A minibinder on a YCII-related domain: reading an interface side chain by side chain

The target is a YCII-related domain-containing protein from Pseudomonadota, and its binding site poses a mixed chemical problem. One helix alternates acids and arginines with bulky aromatic rings, a nearby loop exposes its backbone, and a second loop offers a lysine, an alanine and a leucine. A binder has to pair the charges and cover the nonpolar surface at the same time. Both the structures and the verdicts on binding described here come from computation, not from measurement.

Target: MKRWWSMTMAAGLACVTAGAWAQDTAVTTEAAPPPGYDAALAQQLGADDYGMRSYVLVILKSSGTPVPAGDRRDAMFRGHFANMQRLAKAGTLVLAGPLDGVDGWRGLFVLAVDGVEAAKAIVATDPVISEGEMVAEYHSYYGSAALMTVNDLHGKLARKAL

Starting design: SKEENKVIQKFEASEEAQEIAESPNFRFADVIELVEDFLEDNGMEPTPELVMIQVEIVVALRSPYLAANQ

This is the structural model for those sequences.
């Protein structure tokens, strides 16, 4: 980092400005943020200097032992959606949705949690995992902190909400 | 409810659910339309929960179909 000084000298100066050779006027080379940068929002959402944060991506996959059709399976799916709503309200589940079954992929979560072990503990509370309908695959994911606003925005978009 | 479960289980057993799960041009928009129509035809309000349960059922049928036919 380069520093540039402007300097003022006067004869006989018992100048205490020596203590500021960075001179109260120390110059940094850090660029100003772009127009529209919202520092308070960035801090609120946990954004780093690149507007990003860490998440865990979870892929829900079919197991080899699906729960048979019937009342238990229906209750399992109701519990699955109730658990997703709970985690979304807590700010933990920031993105979710079903996938198309290719390679057994059933659904996707993005969790705002500290690492894969925390994600495993949370996902274990989902009835689709605990009853053996699905298994989960976990990946550290680096993504926009804007994902933290998705649930609030979704509530403004969904005429029929879960 | 017991009534809702009967409709859910009827959907899973239906030709419509199996056919859309097997679609070569699978689109969730088509699944949503099918599920809403099925619920209405069976006297049920298409609530978000009932719709999404039946979407999960379509994907559950589709996953083993794709594995067997890849």
């Amino acid at each position: 980092m380069k520093r540039w000084w402007s300097m003022t000298m006067a004869a006989g100066l018992a100048c205490v400005t020596a203590g500021a050779w960075a001179q109260d006027t120390a110059v940094t080379t850090e660029a100003a943020p772009p127009p529209g940068y919202d520092a308070a929002l960035a801090q609120q959402l946990g954004a780093d200097d690149y507007g990003m944060r860490s998440y865990v991506l979870v892929i829900l996959k079919s197991s080899g032992t699906p729960v048979p059709a019937g009342d238990r399976r229906d209750a399992m799916f109701r519990g699955h959606f109730a658990n997703m709503q709970r985690l979304a309200k807590a700010g933990t589940l920031v993105l979710a949705g079903p996938l198309d079954g290719v390679d057994g992929w059933r659904g996707l979560f993005v969790l705002a949690v500290d690492g894969v072990e925390a994600a495993k503990a949370i996902v274990a509370t989902d009835p689709v995992i605990s009853e053996g309908e699905m298994v989960a695959e976990y990946h550290s994911y680096y993504g926009s902190a804007a994902l933290m606003t998705v649930n609030d925005l979704h509530g403004k978009l969904a005429r029929k909400a879960l | 409810s017991k009534e809702e479960n009967k409709v859910i289980q009827k959907f899973e057993a239906s030709e419509e659910a199996q056919e859309i799960a097997e679609s070569p041009n699978f689109r969730f928009a088509d699944v949503i339309e099918l599920v809403e129509d099925f619920l209405e035809d069976n006297g049920m309000e298409p609530t978000p929960e009932l719709v999404m349960i039946q979407v999960e059922i379509v994907v559950a049928l589709r996953s083993p179909y794709l594995a067997a036919n890849q």

On the target, D71, R73, D74, F77, R78 and F81 lie on helices, P98 to V102 form an edge strand and loop, and K160 to L162 form the second loop. The binder's helix 1 faces the charged residues, its helix 4 crosses F77 and F81, and F26 and F28 meet the edge near D100. Each variant below is built on the working design, which at first is the starting design.

The first variant is Q9R + P48K. On helix 1, Q9 rests on target G70 and hydrogen-bonds to D71 and D74; on helix 4, P48 sits against target K160, A161 and L162. Swapping in Q9R + P48K is predicted to leave a weaker binder of the target, so the working design stays as it is. R9 forms salt bridges with D71 and D74, while K48 keeps only L162 from the old packing and hydrogen-bonds to H154. The contacts alone do not settle why the pair falls short.

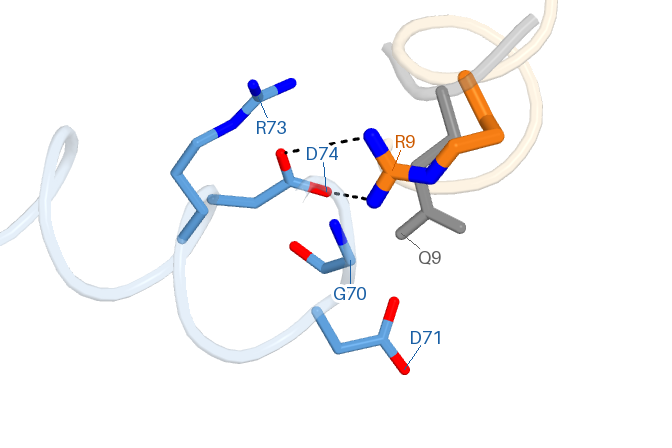
Q9R beside target G70, D71, R73 and D74, with the old side chain gray, the new one orange and the target blue. Dashes in these pictures mark polar contacts in a single prediction; the text goes by what most predictions agree on, which may be fewer bonds.

Next comes E4K + F28M. E4 makes a salt bridge with target R78, and F28 lies against P98, L99 and D100. Relative to the working design, the predicted affinity for the target is much lowered, and neither edit is kept. K4 only grazes R78, and M28 keeps P98 alone. Lysine facing arginine sets like charge against like, which probably hurts, though the two edits are not separated.

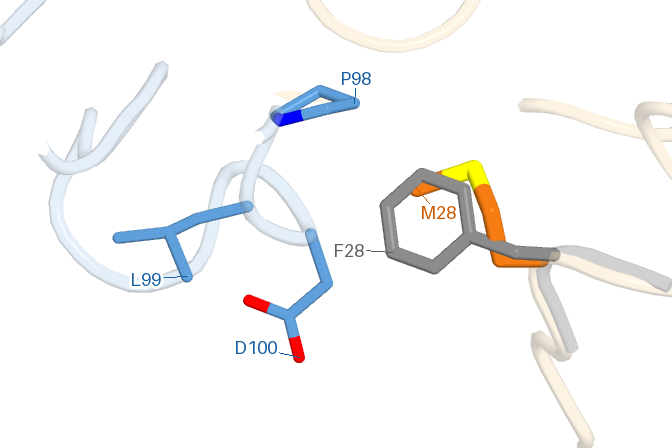
F28M beside target P98, L99 and D100.

Consider P48I + I53Y, both on helix 4. P48 covers target K160, A161 and L162, and I53 nestles between F77 and F81. This variant looks, by prediction, like a worse binder than the working design, which stands. I48 merely grazes A161, and Y53 touches D74 and F77 but loses F81. On helix 1, I8 loses D74 and Q9 loses G70 and D71. The bulkier tyrosine may be what disturbs these neighbors.

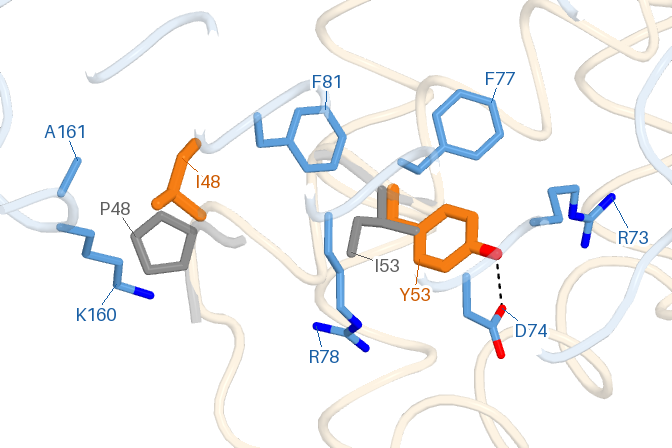
P48I and I53Y beside target residues including F77, F81, K160 and A161.

The Q9R + E36Y + P48K variant repeats the first one and adds a change on helix 3, where E36 has no steady target contact. Q9 and P48 start from the contacts already described. Swapping in all three is expected to leave an equally good binder of the target, and the working design is unchanged. Y36 lies against K160 and hydrogen-bonds to the backbone of A161. Since E36Y is the only difference from the weaker first variant, the tyrosine probably helps in that setting, plausibly by adding contact where there was none.

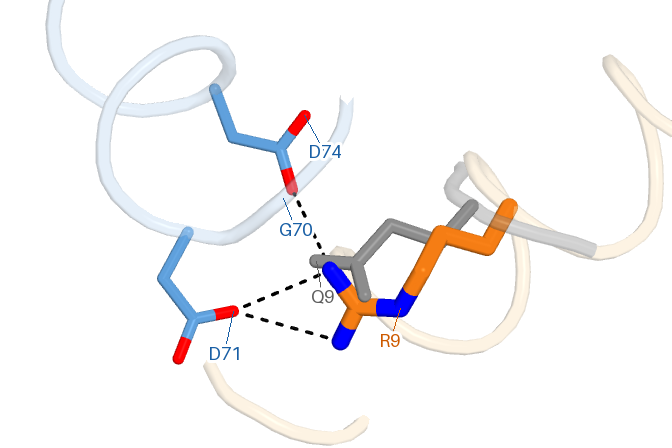
Q9R, here alongside E36Y and P48K, beside target G70, D71 and D74.

F28K + A60L returns to the edge loop. F28 covers target P98, L99 and D100, while A60 grazes R73, R106 and E133. Relative to the working design, the affinity is predicted to be much lowered, and the edits are dropped. K28 hydrogen-bonds to the backbone of P98 and L99 but packs only against P98; L60 grazes the same residues as before. P48 also loses K160, and L66 loses V102. A charged, flexible chain is probably a poor stand-in for an aromatic ring here.

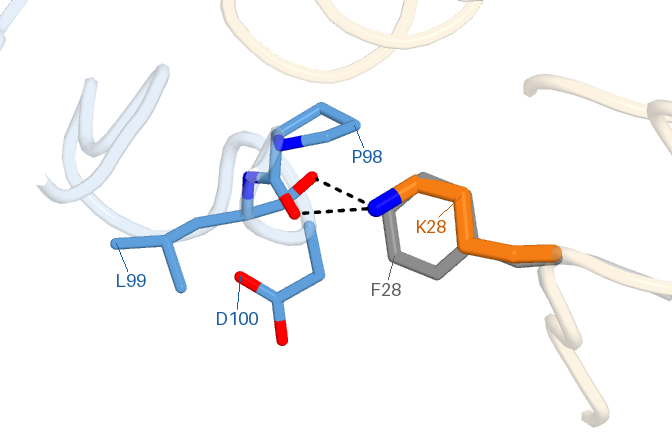
F28K beside target P98, L99 and D100.

E4I + Q9R + R62E changes three polar positions. E4 pairs with target R78, Q9 reaches G70, D71 and D74, and R62, on helix 4, hydrogen-bonds to the backbone of D100. The variant looks like a far worse binder than the working design, as modelled, and is set aside. The model gives no reliable placement, so new contacts cannot be read. One likely problem is charge: E4I removes an acid from R78, and R62E brings one toward D100.

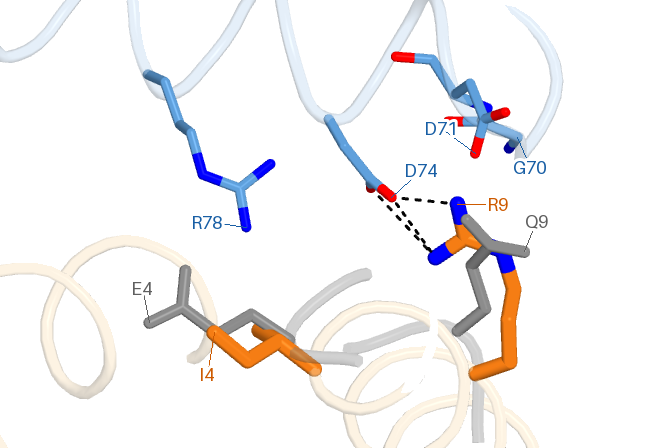
E4I and Q9R beside target G70, D71, D74 and R78.

In P46V + V55E + E56I, P46 grazes target K160 from a loop, V55 rests on P98, and E56 packs on F77 while making a salt bridge with R106. Swapping in these three is predicted to leave a much weaker binder of the target, so the working design remains. Again the placement is too uncertain to interpret. V55E would put a charge where a nonpolar side chain met proline, and E56I takes away the acid facing R106; either could contribute.

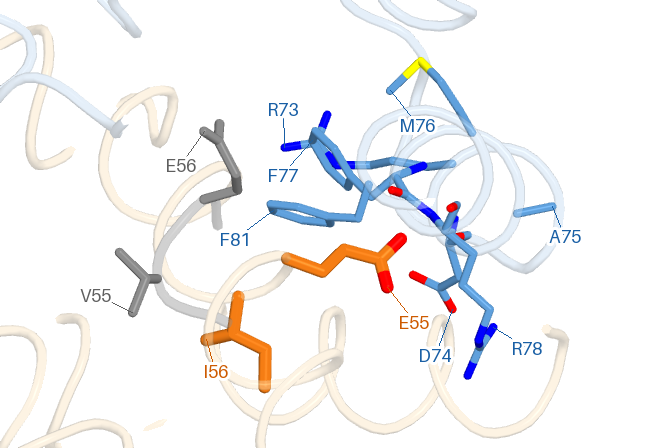
V55E and E56I, laid onto the earlier design's pose, beside target residues including F77, R78 and F81.

P48E + E56V follows. P48 covers target K160, A161 and L162, and E56 holds F77 and R106. Relative to the working design, the predicted affinity is much lowered, and both edits are discarded. E48 keeps A161 and L162 and hydrogen-bonds to the backbone of L162. V56 packs on F77 and F81 but cannot pair with R106. N5 loses its hydrogen bond to D71, and I8 its contact with D74. Leaving R106 without a nearby acid at position 56 is a likely cost.

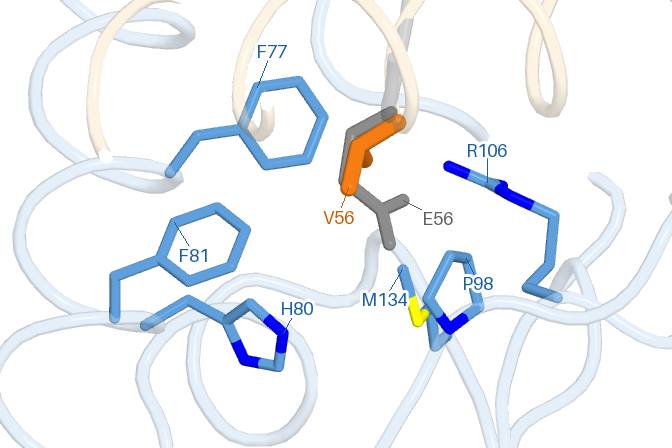
E56V beside target residues including F77, F81, P98 and R106.

L50V + I57V + Q70L touches quieter positions. L50 grazes target R78, I57 grazes F77, and Q70 has no steady contact. The variant looks like a worse binder than the working design, by prediction, and is not adopted. V50 loses its slight contact, V57 brushes R73 instead of F77, and L70 still reaches nothing, although I53 gains R78. Shorter side chains may cover less surface, but these contacts do not fully explain the result.

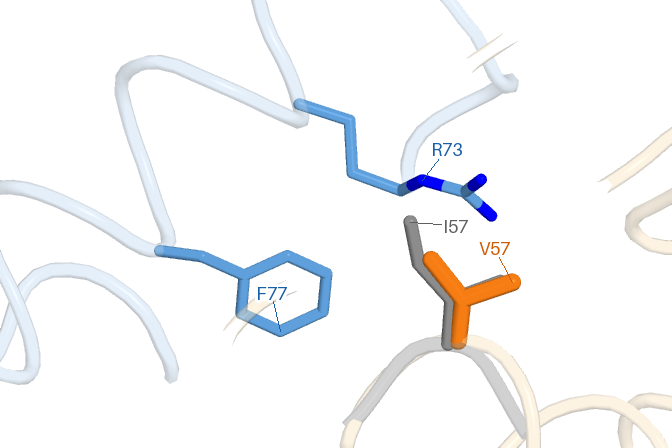
I57V beside target R73 and F77.

Q9R + E36Y + V59I pairs two familiar edits with one at V59, which sits against target L99 and R106. Q9 and E36 begin as before. Swapping in all three is predicted to leave a stronger binder of the target, so R9, Y36 and I59 are carried forward into a new working design. R9 makes a salt bridge with D74 and hydrogen-bonds to the backbone of G70, despite lying near the like-charged R73. Y36 packs on K160, and I59 grazes P98 to G101 and R106. Opposite charge at R9 and added contact at Y36 plausibly help, but the share due to V59I is not isolated.

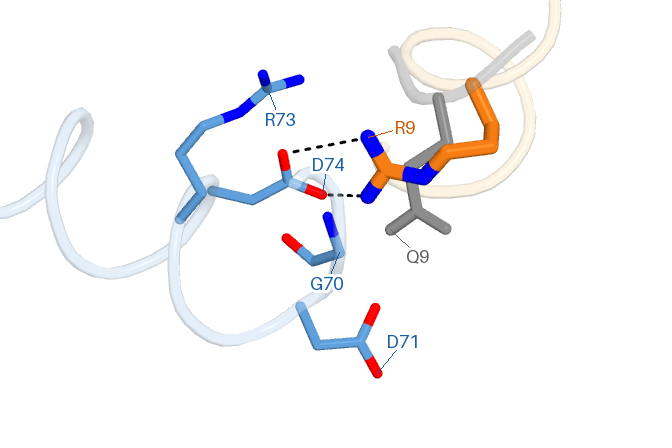
Q9R beside target G70, D71, R73 and D74.

From this design, consider E12D + F28I + P48Y. E12 pairs with target R73, F28 covers P98, L99 and D100, and P48 now touches A161 and L162. Relative to the working design, the affinity is predicted to be lowered, and the edits go no further. D12 keeps the salt bridge, I28 loses D100, and Y48 reaches F81, Q85 and L162. N5 loses D71 and D74. Replacing the flat ring at position 28 is one plausible cost.

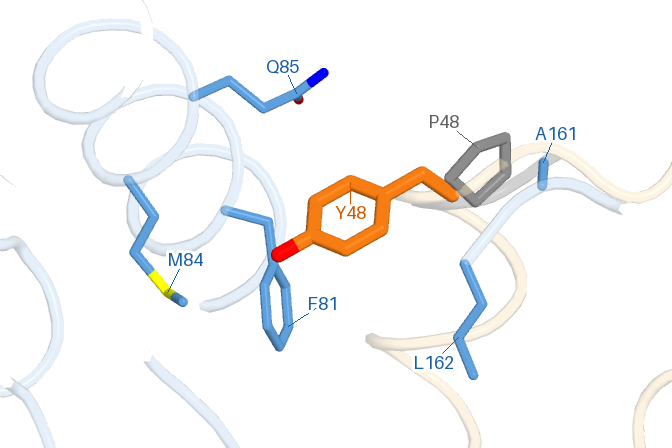
P48Y beside target F81, M84, Q85, A161 and L162.

In Y36F + M52S, Y36 lies on target K160, and M52 packs against F81, P98 and L162. This variant is predicted to be neither a better nor a worse binder than the working design, which is retained. F36 only grazes K160, and S52 keeps F81 alone. However, I59 now packs on P98 and R106, and S63 regains a hydrogen bond to S62. These gains may offset the losses.

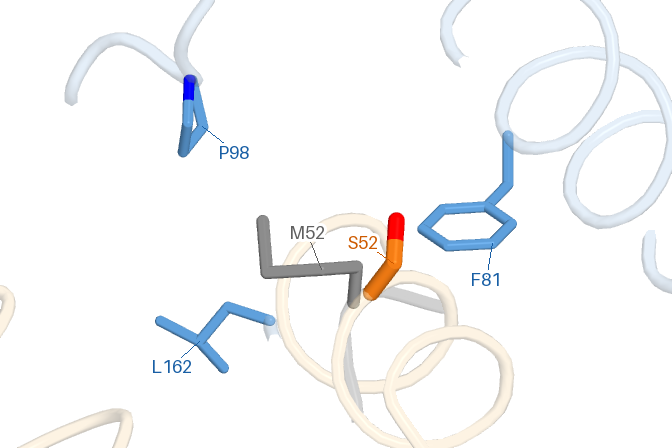
M52S beside target F81, P98 and L162.

M52F + I59V tests the same methionine with a larger replacement. M52 contacts target F81, P98 and L162, and I59 grazes P98 to G101 and R106. Swapping in this pair is expected to leave an equally good binder of the target, so nothing is carried forward. F52 packs on H80, F81 and M84, and V59 on R106, while P48 loses L162. The phenylalanine seems to trade one largely nonpolar set of contacts for another.

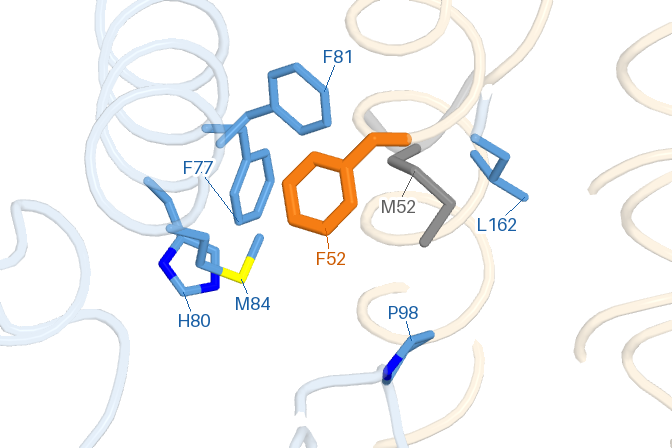
M52F beside target residues including H80, F81, M84 and P98.

Y36S + R62S shortens two side chains. Y36 packs on target K160, and R62 hydrogen-bonds to the backbone of D100. Relative to the working design, the predicted affinity is much lowered, and both residues stay as they were. S36 has no steady contact, S62 only grazes D100, and V55 loses P98. Serine is probably too small to replace either side chain, though the pair does not show which loss matters more.

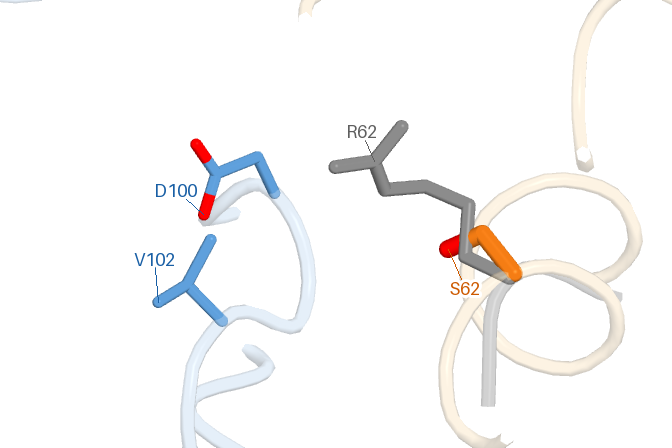
R62S beside target D100 and V102.

N5Q + F26V + R62H spans both ends of the interface. N5 hydrogen-bonds to target D71 and R78 and packs on D74; F26 and R62 both meet D100. The variant looks like a far worse binder than the working design, as computed, and is left behind. Its placement cannot be trusted, so the damage cannot be divided. Losing the ring at F26 and the long arginine at R62 are both reasonable suspects.

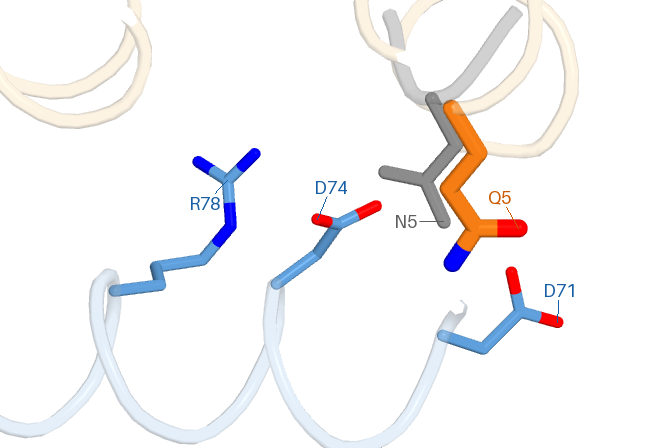
N5Q beside target D71, D74 and R78.

In I57E + R62Y, I57 grazes target R73, and R62 again holds the backbone of D100. Swapping in both is predicted to leave a much weaker binder of the target, and the working design stands. E57 forms a salt bridge with R73 and packs on F77, but lies near the like-charged D74. Meanwhile E12 loses its own salt bridge with R73, and Y62 has no steady contact. The new charge pair appears to replace an old one rather than add to it.

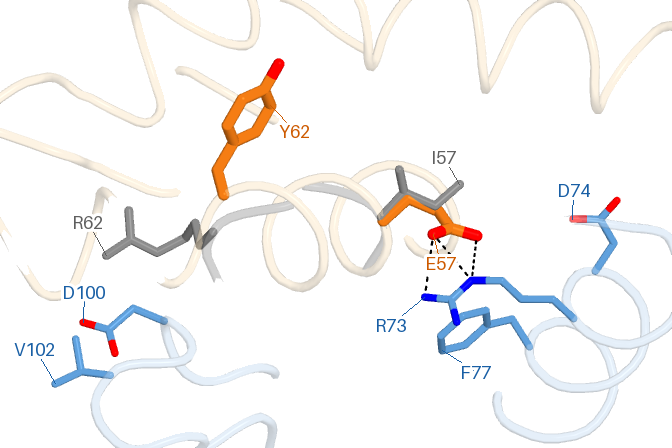
I57E and R62Y beside target residues R73, D74, F77, D100 and V102.

I53E + E56M alters the center of helix 4. I53 packs on target F77, R78 and F81; E56 packs on F77 and F81 and pairs with R106. Relative to the working design, the affinity is predicted to be much lowered, so neither edit survives. E53 pairs with R78 but sits close to D74, and E4 loses its salt bridge with R78. M56 packs on F77 and P98. An acid near D74 and the missing acid near R106 both probably cost binding.

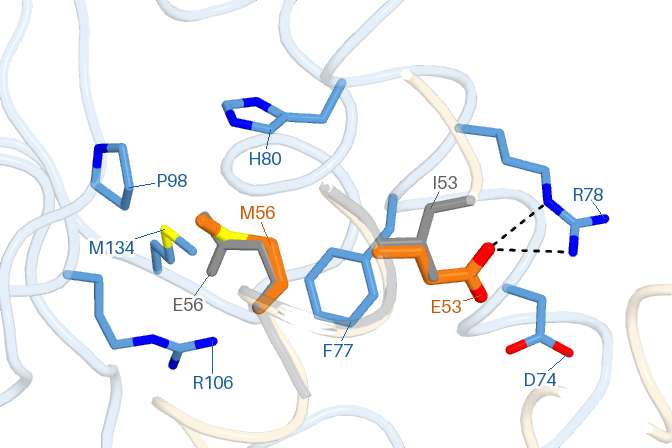
I53E and E56M beside target residues including D74, F77, R78 and R106.

N5Y + I8H lies wholly on helix 1. N5 hydrogen-bonds to target D71 and R78 and packs on D74, which I8 also touches. The variant looks like a worse binder than the working design, by prediction, and is not kept. Y5 packs on D71 and D74 without those hydrogen bonds, while H8 still packs on D74. The lost polar pairing at position 5 is the likelier cause.

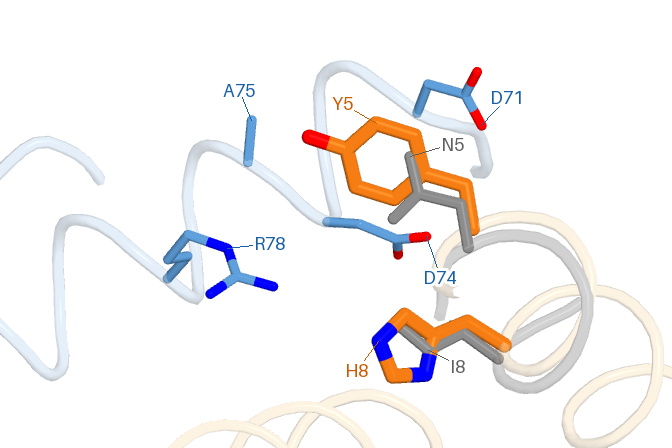
N5Y and I8H beside target D71, D74, A75 and R78.

P48K + E56D changes two helix 4 positions seen before. P48 touches target A161 and L162, and E56 packs on F77 and F81 with a salt bridge to R106. Swapping in the pair is predicted to leave a stronger binder of the target, so K48 and D56 join the working design. K48 packs on F81 and L162. D56 keeps F77 but no longer shows the salt bridge, while Y36 gains a hydrogen bond to the backbone of A161. Aspartate at least preserves the negative charge that isoleucine, valine and methionine removed, but neither edit can claim the gain alone.

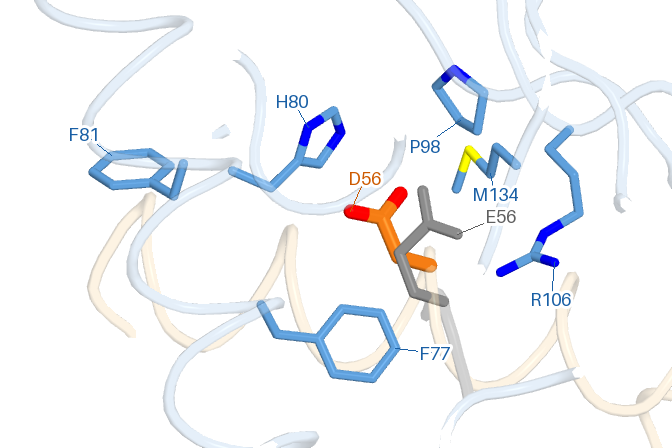
E56D beside target residues including F77, F81, P98 and R106.

That variant is the best design overall. It carries Q9R, E36Y, P48K, E56D and V59I, and is predicted to bind far better than the starting design.

Final design: SKEENKVIRKFEASEEAQEIAESPNFRFADVIELVYDFLEDNGMEPTKELVMIQVDIVIALRSPYLAANQ

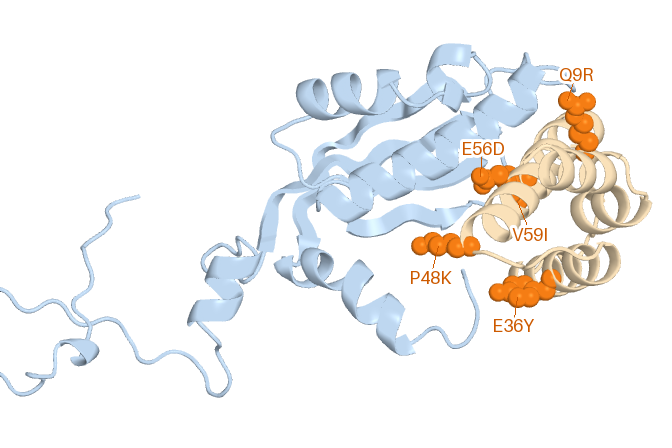
The whole final complex, with the target pale blue, the binder pale orange and the side chains that differ from the start as orange spheres.

What does this target want from a binder? On helix 1, the predictions favor acids at E4 and E12 to meet target R78 and R73, a polar asparagine at N5, and a positive charge at R9 facing D71 and D74. R9 succeeds only in some combinations, so it is not a sure gain by itself. At the edge loop, they favor an aromatic ring at F28: methionine, lysine and isoleucine all accompany losses there. They also favor a long arginine at R62 to reach the D100 backbone, since every replacement tried coincides with a large predicted loss, though always with other edits present.

On helix 4, I53 suits a nonpolar side chain against F77, and position 56 suits an acid near R106. Position 52 is more tolerant, and position 48 depends on its partners, since lysine there appears in weaker, equal and stronger variants. On helix 3, Y36 adds useful contact by K160 and A161. The main things to avoid are like charges facing each other, nonpolar replacements at position 56, and short side chains where a long one makes the contact. Because most edits came in groups, these are leanings to test, not rules.